# Substitutions in a minibinder against a Thermofilum 4VR protein

A phenylalanine on one helix of the target, the 4-vinyl reductase (4VR) domain-containing protein from Thermofilum, marks the middle of the site addressed by this 87-residue minibinder. The structures, and the effect of every sequence change, are inferred by computation rather than measured.

Target sequence: MTIREEARVRGLRPVHVFVASMLAEFRENGVLNFGILRAATEKTGAKIAEMLDEDTPRNLEGAVKFLAEALEVSKDFDVEKNGSILRLRVKSKLCRFCPKGVGGLELPGPLCPFPGLFKGFLEHSAGLKLAYPENFMYRDRDGYCNFLLEVIGTGSDASMKMFQRV

Starting binder: DPRLAIRKTRILAIRPLIKILKRYFGIDVSDQFSDYEDSDSTSEVIEAAEELMSEVDNEFVKELLEIFLEFMRELRRLEEELKRLQQ

Modelled complex:
């Protein structure tokens, strides 16, 4: 399978290739690590939530699906809530934003924009306070990347939005 | 340090662009972006990308270059703001 054909199978748009490749380049040159990426993407997620505020579903699974669809993150993704844990699964070979799979990063360790991006987005859109539980990012035997967010409360933004109901 | 951060960010955006074009489309643009590591000007990079976009027929490549140009124009805006603040 050619590199172009692999890109077609994932359904890559130019923005996916550019972002994943830039993240890989930043990491390879020592200006980015997973902690920095999570902090930066949390801010990006919050900004996206502000931009899409009126159209975003106010429930967790709906908001996750809305963001994943808006960014076209993968042909194969899933979201599930089990108690206070929100679990996202993305087929690794079909992920459009992967610095390793799309950007060509060979350095070890996770580097994924999604945990921070979805956390920042959901906190702003749904008015929740989220945390990264232990082992919040892993790849399973079925070839899915999984990331977890734990609901630990409500944020001040959620209180303000709730009080503004008419 | 902000000027060095802008230059570094520019270089780290140009490199993946060159790699993508060569690897996925067989397009070698090294000449169009020659000496980009030595360039002090984001405007020169923008002009090179605009010229390249006028020469390509591939829609994916045109869209990629538009995304790159949007990023470079933001870097140019920051460059200009830094110059204003240094006055």
């Amino acid at each position: 399978m050619t590199i172009r054909e692999e890109a077609r199978v994932r359904g890559l748009r130019p923005v996916h290739v550019f972002v994943a490749s830039m993240l890989a380049e930043f990491r390879e040159n020592g200006v980015l690590n997973f902690g920095i990426l999570r902090a930066a993407t949390e801010k990006t997620g919050a900004k996206i939530a502000e931009m899409l505020d009126e159209d975003t579903p106010r429930n967790l699974e709906g908001a996750v699906k809305f963001l994943a669809e808006a960014l076209e993150v993968s042909k194969d993704f899933d979201v599930e809530k089990n108690g206070s844990i929100l679990r996202l699964r993305v087929k690794s070979k079909l992920c459009r934003f992967c610095p390793k799979g799309v950007g060509g990063l060979e350095l070890p360790g996770p580097l994924c924009p999604f945990p921070g991006l979805f956390k920042g987005f959901l906190e702003h859109s749904a008015g929740l306070k989220l945390a990264y539980p232990e082992n919040f990012m892993y790849r399973d035997r079925d070839g899915y990347c999984n990331f977890l967010l734990e609901v630990i409360g409500t944020g001040s933004d959620a209180s303000m939005k709730m009080f503004q109901r008419v | 340090d902000p000027r060095l951060a802008i230059r570094k960010t520019r270089i780290l955006a140009i490199r993946p662009l060159i790699k993508i074009l060569k690897r996925y489309f067989g397009i070698d643009v090294s000449d169009q972006f020659s000496d980009y590591e030595d360039s002090d000007s984001t405007s020169e990079v923008i002009e090179a990308a605009e010229e390249l976009m006028s020469e390509v027929d591939n829609e994916f490549v045109k869209e990629l270059l538009e995304i790159f140009l949007e990023f470079m124009r933001e870097l140019r805006r920051l460059e200009e703001e830094l110059k204003r603040l240094q006055q």

That phenylalanine, Phe18, lies in a nonpolar strip of the target running from Pro14 to Met22 and Phe26. The binder covers it with helices 1 and 4, and helix 1 also reaches the target's acidic Glu25 and its N-terminal helix. Each mutant is compared with the parent sequence, the best design up to that point.

## F68L and F71Y

With F68L and F71Y, the mutant is likely a far poorer binder than the parent sequence. On helix 4, the shorter Leu68 loses the contact that Phe68 makes with target Phe18. Tyr71 still meets target Met22, but brings a hydroxyl to a nonpolar surface. Either change could be costly.

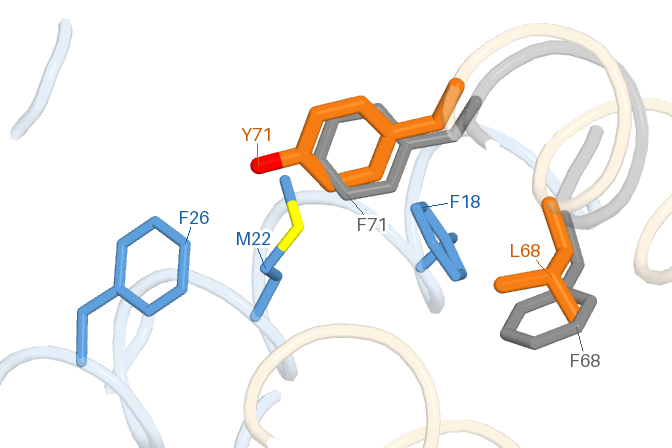
F68L and F71Y beside target Phe18, Met22 and Phe26, with old side chains gray, new ones orange and target residues blue. In every panel, a dashed line is a polar contact in that particular model; some don't hold up in repeat predictions, and the text doesn't count them.

## L12Y and I67V

Carrying L12Y and I67V, the modelled complex appears less stable. Binder Tyr12 keeps the leucine's target partners, Glu25, Phe26, Asn29 and Val31. Val67, one carbon smaller than isoleucine, holds target Val15 and Phe18 but no longer reaches Pro14, which may loosen the fit of helix 4.

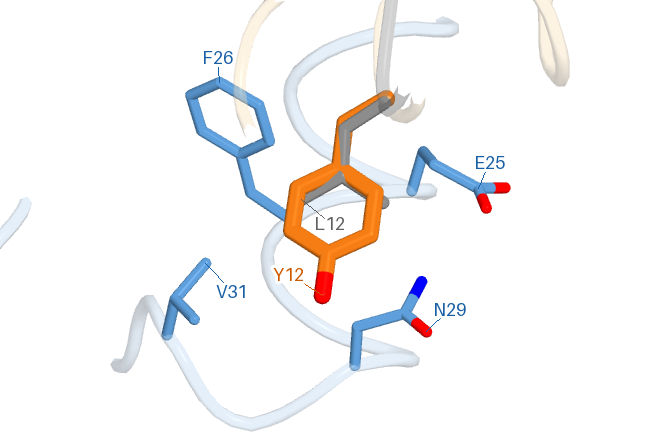
L12Y among target Glu25, Phe26, Asn29 and Val31.

## R23K and F25W

When R23K and F25W are applied, predicted binding weakens. Lys23 rests on target Ile3 as the arginine does, and Trp25, like the phenylalanine, only grazes target Arg4. These unchanged contacts leave the decline unexplained.

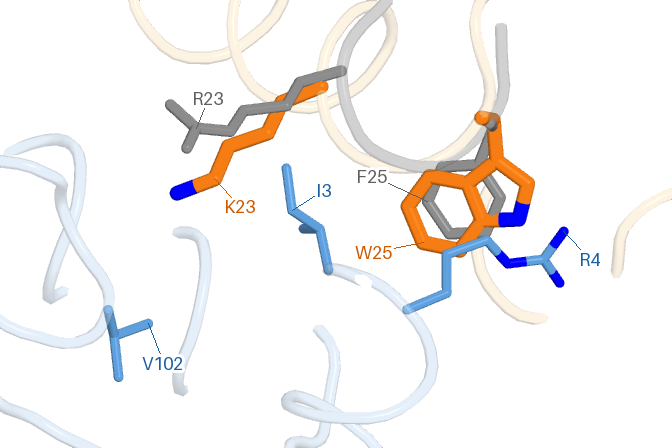
R23K and F25W near target Ile3, Arg4 and Val102.

## F25A and L69I

Carrying F25A and L69I, the binder is predicted to interact more strongly, and this mutant becomes the parent sequence. Position 25 still only brushes target Arg4, and position 69 has no lasting contact before or after. Elsewhere, binder Ile20 gains target Phe18 while binder Phe60 leaves target Arg13, suggesting an indirect benefit from how the helices settle.

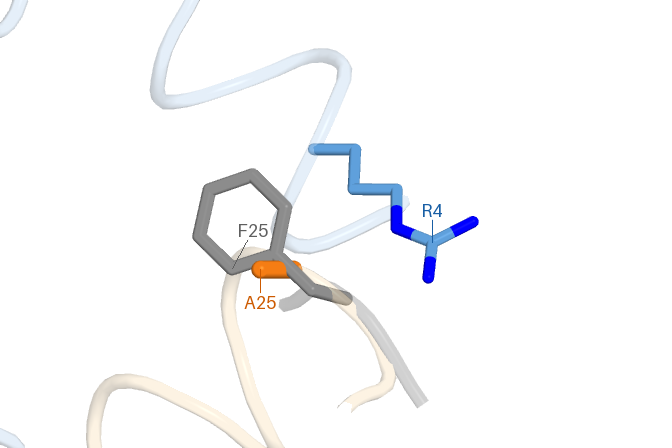
F25A beside target Arg4.

## R15H and I20T

Against the target, R15H and I20T make for a worse predicted binder. His15 hydrogen-bonds to target Glu25 but gives up the arginine's bond to Asn29. Thr20 keeps target Val17 and hydrogen-bonds to Ser21, yet loses Phe18. The new polar bonds apparently fail to repay what the longer side chains provide.

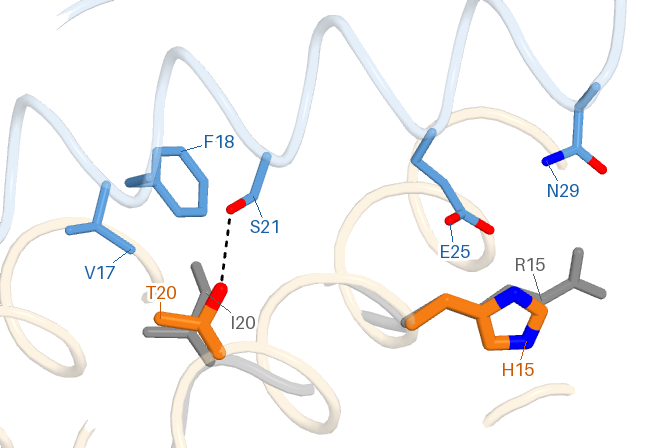
R15H and I20T with target Val17, Phe18, Ser21, Glu25 and Asn29.

## A25D and I67K

A25D and I67K likely give a far poorer binder. Asp25 gains a salt bridge to target Arg4, but Lys67 retains only target Val15, losing Pro14 and Phe18. Binder Ile20 and Tyr24 lose contacts too. A charge is expensive to strip of water, and placing one on the nonpolar strip plausibly outweighs an ion pair at the edge.

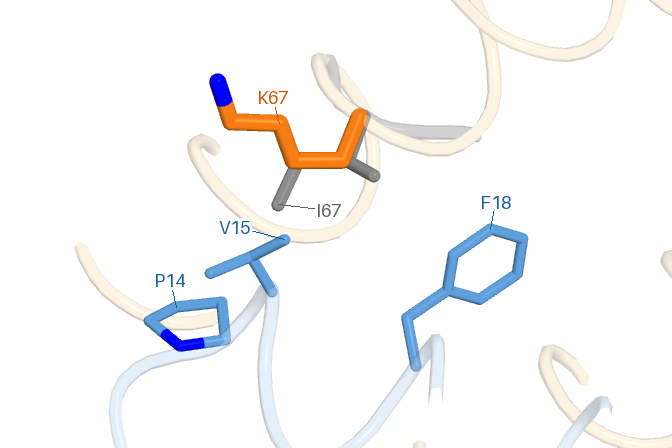
I67K against target Pro14, Val15 and Phe18.

## R15M and F71M

With R15M and F71M, the computed complex appears less stable. Met15 still lies against target Glu25 but cannot donate the hydrogen bond to Asn29, and binder Leu12 slips off Glu25. Met71 keeps target Phe18 and Met22, although a flexible chain may cover them less well than a ring.

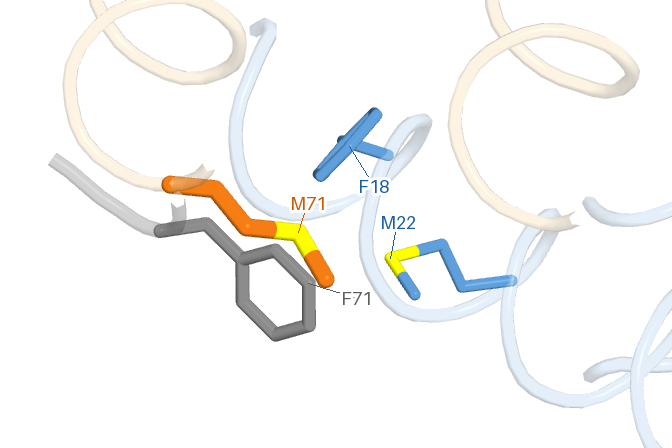
F71M beside target Phe18 and Met22.

## E63K and L64P

Once E63K and L64P are applied, binding is expected to weaken sharply. The mutant cannot be placed reliably on the target. In the parent sequence, Glu63 pairs with target Arg13 and Leu64 touches target Phe18. Lysine could repel that arginine, while proline, lacking a backbone amide hydrogen, could break helix 4.

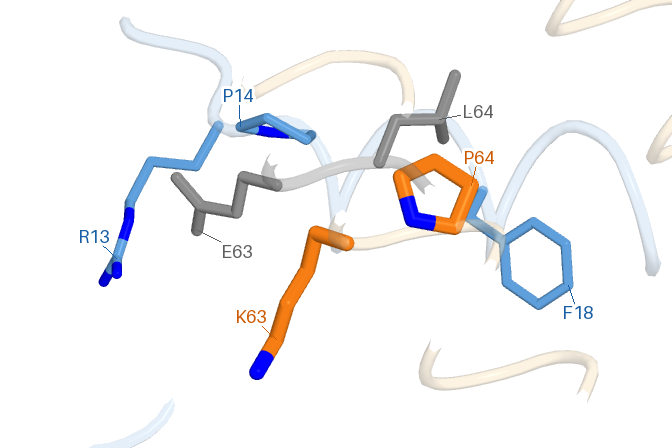
E63K and L64P with target Arg13, Pro14 and Phe18.

## T9W and L64Y

Carrying T9W and L64Y, the binder forms a predicted interaction that roughly matches that of the parent sequence, which is retained. Trp9, like threonine, finds no stable partner. Tyr64 extends beyond target Phe18 to Pro14 and Val17, and binder Phe60 regains target Arg13, but binder Ile20 loses Phe18. The larger ring seems to redistribute packing without improving it.

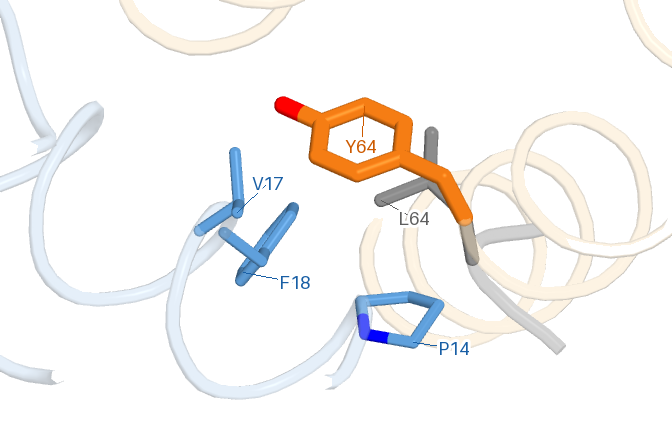
L64Y against target Pro14, Val17 and Phe18.

## Y24M and F60W

Y24M and F60W make for a better predicted binder, and both are carried forward. Met24 keeps target Ile3 and Ala7 but sheds the tyrosine's contacts with target Leu12, Val17 and the Val102 backbone. Whereas Phe60 touches only target Pro14, Trp60 also covers Arg13 and Val17 and hydrogen-bonds to the backbone of target Leu12. The indole's broad face and NH donor offer a plausible explanation, though this pair cannot separate the two substitutions.

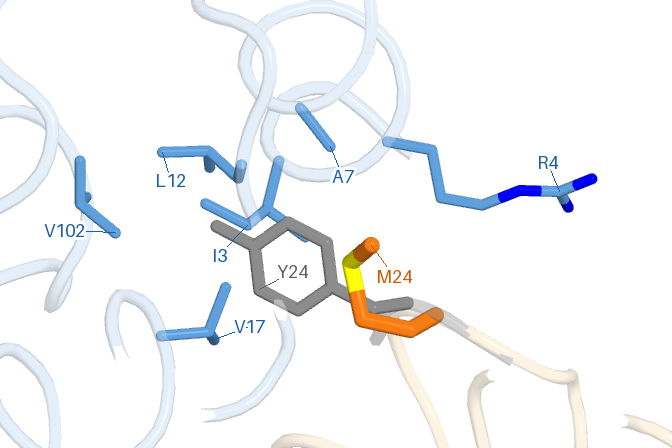
Y24M among target Ile3, Arg4, Ala7, Leu12, Val17 and Val102.

## T9I and M24Y

With T9I and M24Y, the mutant is likely on par with the parent sequence, and is not kept. Position 9 still just skims target Phe26. The restored Tyr24 trades target Ile3 for Glu6, Leu12 and Val17, and hydrogen-bonds to the backbones of Arg4 and Val102. Binder Arg23 gains a salt bridge to target Glu6, while binder Arg15 loses its bond to Asn29. The wider contact brings no evident advantage.

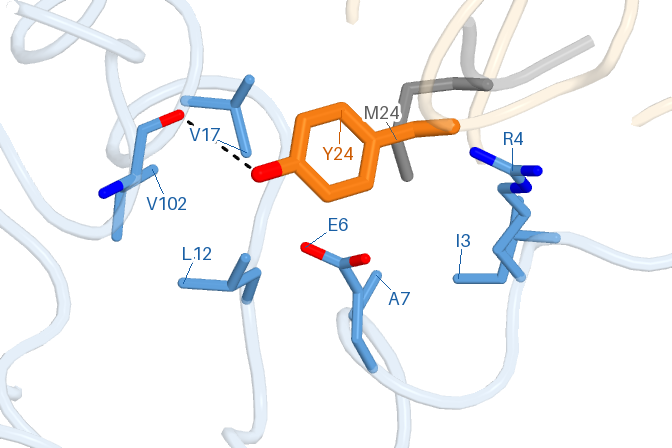
M24Y with target Ile3, Arg4, Glu6, Ala7, Leu12, Val17 and Val102.

## A5L and M24Y

Carrying A5L and M24Y, the modelled complex appears about as stable as before, so the parent sequence stands. Neither residue at position 5 engages the target, and Tyr24 repeats the contacts of the preceding mutant. Restoring tyrosine is about neutral in both settings, which points to Trp60 as the probable source of the earlier gain.

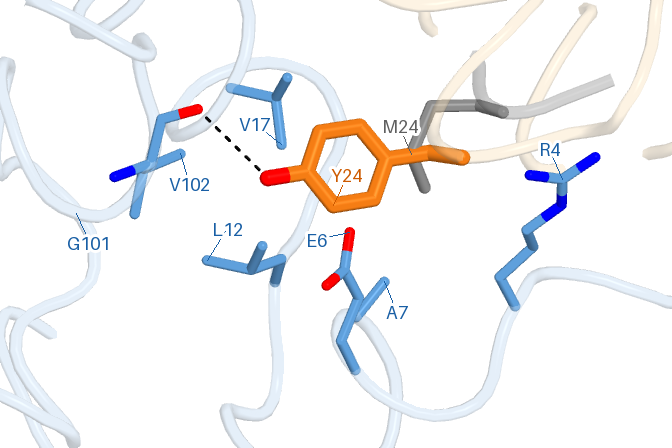
M24Y near target Arg4, Glu6, Ala7, Leu12, Val17, Gly101 and Val102.

## R15P and L64K

When R15P and L64K are applied, predicted binding weakens greatly, and no dependable arrangement of the complex emerges. Proline removes the side chain that reaches target Glu25 and Asn29, and may distort helix 1. Lysine puts a charge where Leu64 meets target Pro14 and Phe18, probably a harsher change than the tolerated tyrosine.

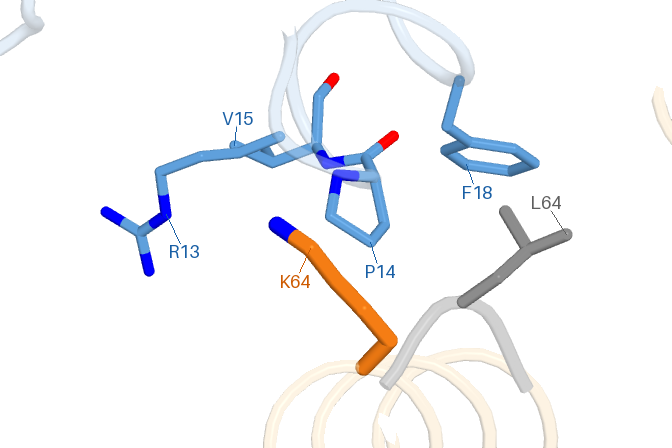
L64K, laid onto the parent's pose, with target Arg13, Pro14, Val15 and Phe18.

## W60Y and E63W

Carrying W60Y and E63W, the binder is expected to interact far more weakly. Its position on the target is uncertain, so only the old contacts offer guidance. Trp63 cannot reproduce the glutamate's salt bridge to target Arg13, and Tyr60 presents a smaller ring to the same loop.

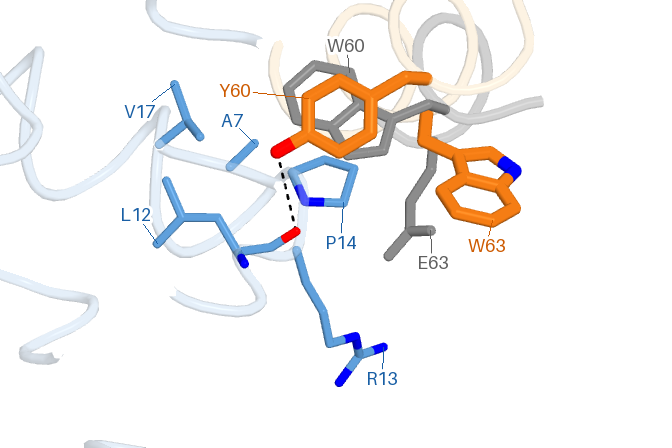
W60Y and E63W with target Ala7, Leu12, Arg13, Pro14 and Val17.

## R23H and F68L

Against the target, R23H and F68L make for a worse computed binder. His23 settles on target Ile3, which the arginine hardly reaches, and Leu68 here keeps target Phe18. However, binder Leu12, Pro16 and Ile20 lose target Val31, Met22 and Phe18, respectively. Both mutants containing F68L fare worse, hinting that the ring helps seat the binder.

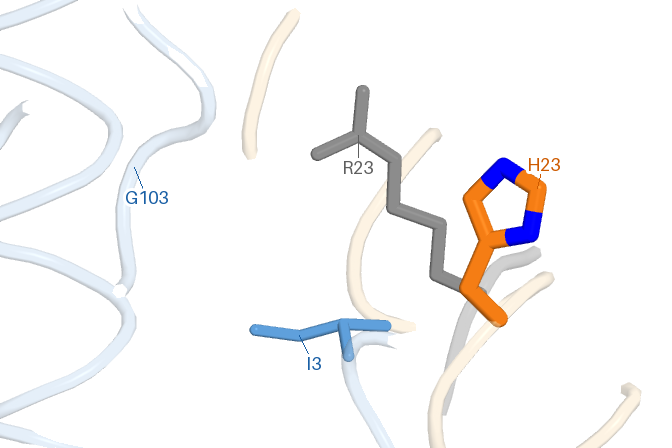
R23H beside target Ile3 and Gly103.

## E63Q and F68K

E63Q and F68K likely yield a much poorer binder, for which no trustworthy placement is found. Glutamine keeps the shape of Glu63 but lacks the charge that pairs with target Arg13. Lys68 replaces an aromatic partner of target Phe18 with a charged one. Either loss could account for the result.

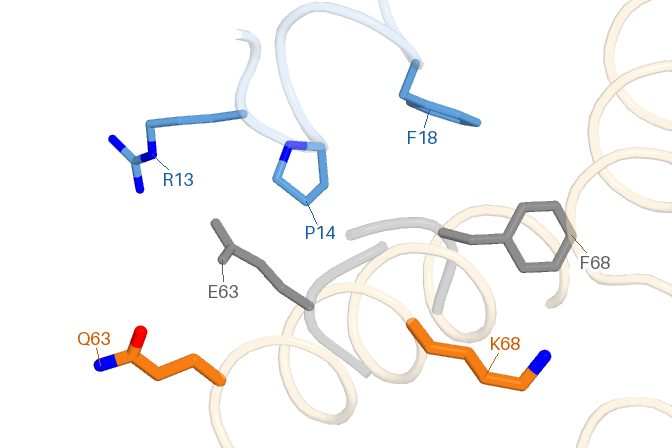
E63Q and F68K, superimposed on the parent's pose, with target Arg13, Pro14 and Phe18.

## A13I and W60Y

With A13I and W60Y, the predicted complex appears far less stable. Ile13 adds target Phe18 to the alanine's contact with Met22, and binder Leu17 also reaches Phe18, while binder Leu12 leaves target Glu25. Tyr60 preserves the hydrogen bond to the target Leu12 backbone but loses Val17. Crowding at position 13 or thinner cover at 60 may contribute, though these modest shifts hardly explain so large a decline.

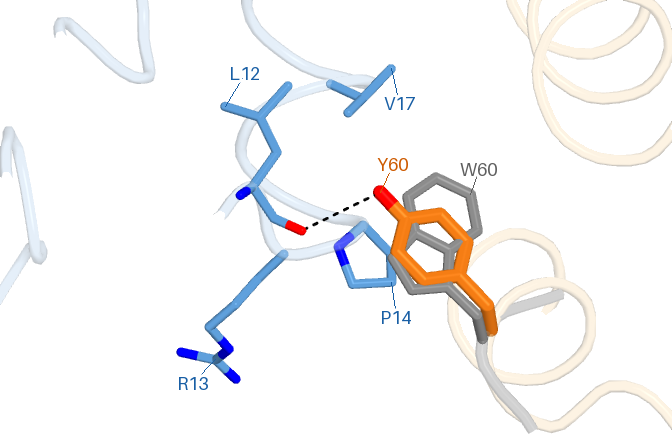
W60Y against target Leu12, Arg13, Pro14 and Val17.

## A13K and F71P

When A13K and F71P are applied, binding is predicted to weaken severely, and the binder's placement is unresolved. In the parent sequence, Ala13 and Phe71 both touch target Met22, and Phe71 also meets Phe18. Lysine would bring charge into this nonpolar junction, while proline removes a ring and may kink helix 4.

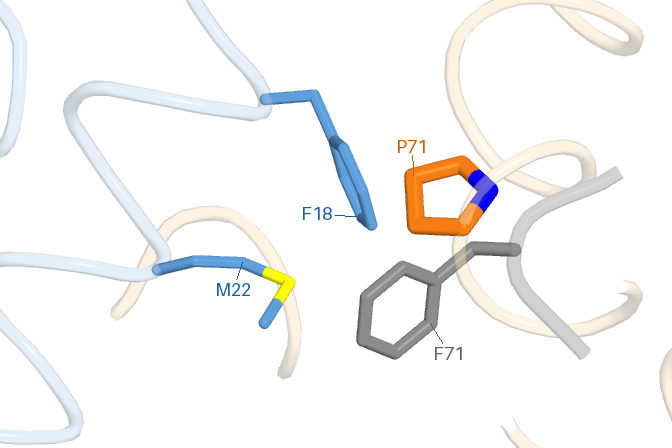
F71P, overlaid on the parent's pose, with target Phe18 and Met22.

## Y24M, F25A, F60W and L69I together

The best design overall carries these four substitutions and is predicted to bind far better than the starting design.

Final binder: DPRLAIRKTRILAIRPLIKILKRMAGIDVSDQFSDYEDSDSTSEVIEAAEELMSEVDNEWVKELLEIFIEFMRELRRLEEELKRLQQ

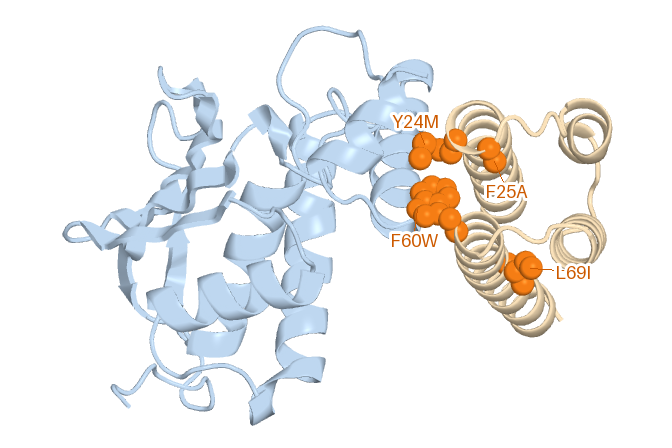
The whole final complex, with the target pale blue, the binder pale orange and side chains that differ from the start as orange spheres.

Because every mutant carries a pair of substitutions, preferences at single positions remain inferences. The predictions favor uncharged, largely nonpolar cover over target Pro14, Phe18 and Met22. The binder supplies it through full-length aliphatic side chains at Ile20 and Ile67, rings at Phe68 and Phe71, compact Ala13 and Pro16, and Leu64, where tyrosine also seems tolerated. Binder Leu12 extends this cover to target Phe26 and Val31.

At the margins, the predictions favor specific partners. Binder Trp60 spans the target loop from Leu12 to Pro14, and an acidic Glu63 pairs with target Arg13. At the other end, the long, basic Arg15 and Lys19 of the binder meet target Glu25, with Arg15 also reaching Asn29. Binder position 24 accepts methionine or tyrosine, positions 5 and 9 appear permissive, and Ala25 with Ile69 is favored as a pair.

The changes to avoid, on these predictions, are lysine facing the nonpolar strip at binder positions 13, 64, 67 or 68, new prolines within the contacting helices, smaller side chains at 60, 67 or 68, and loss of the negative charge at 63.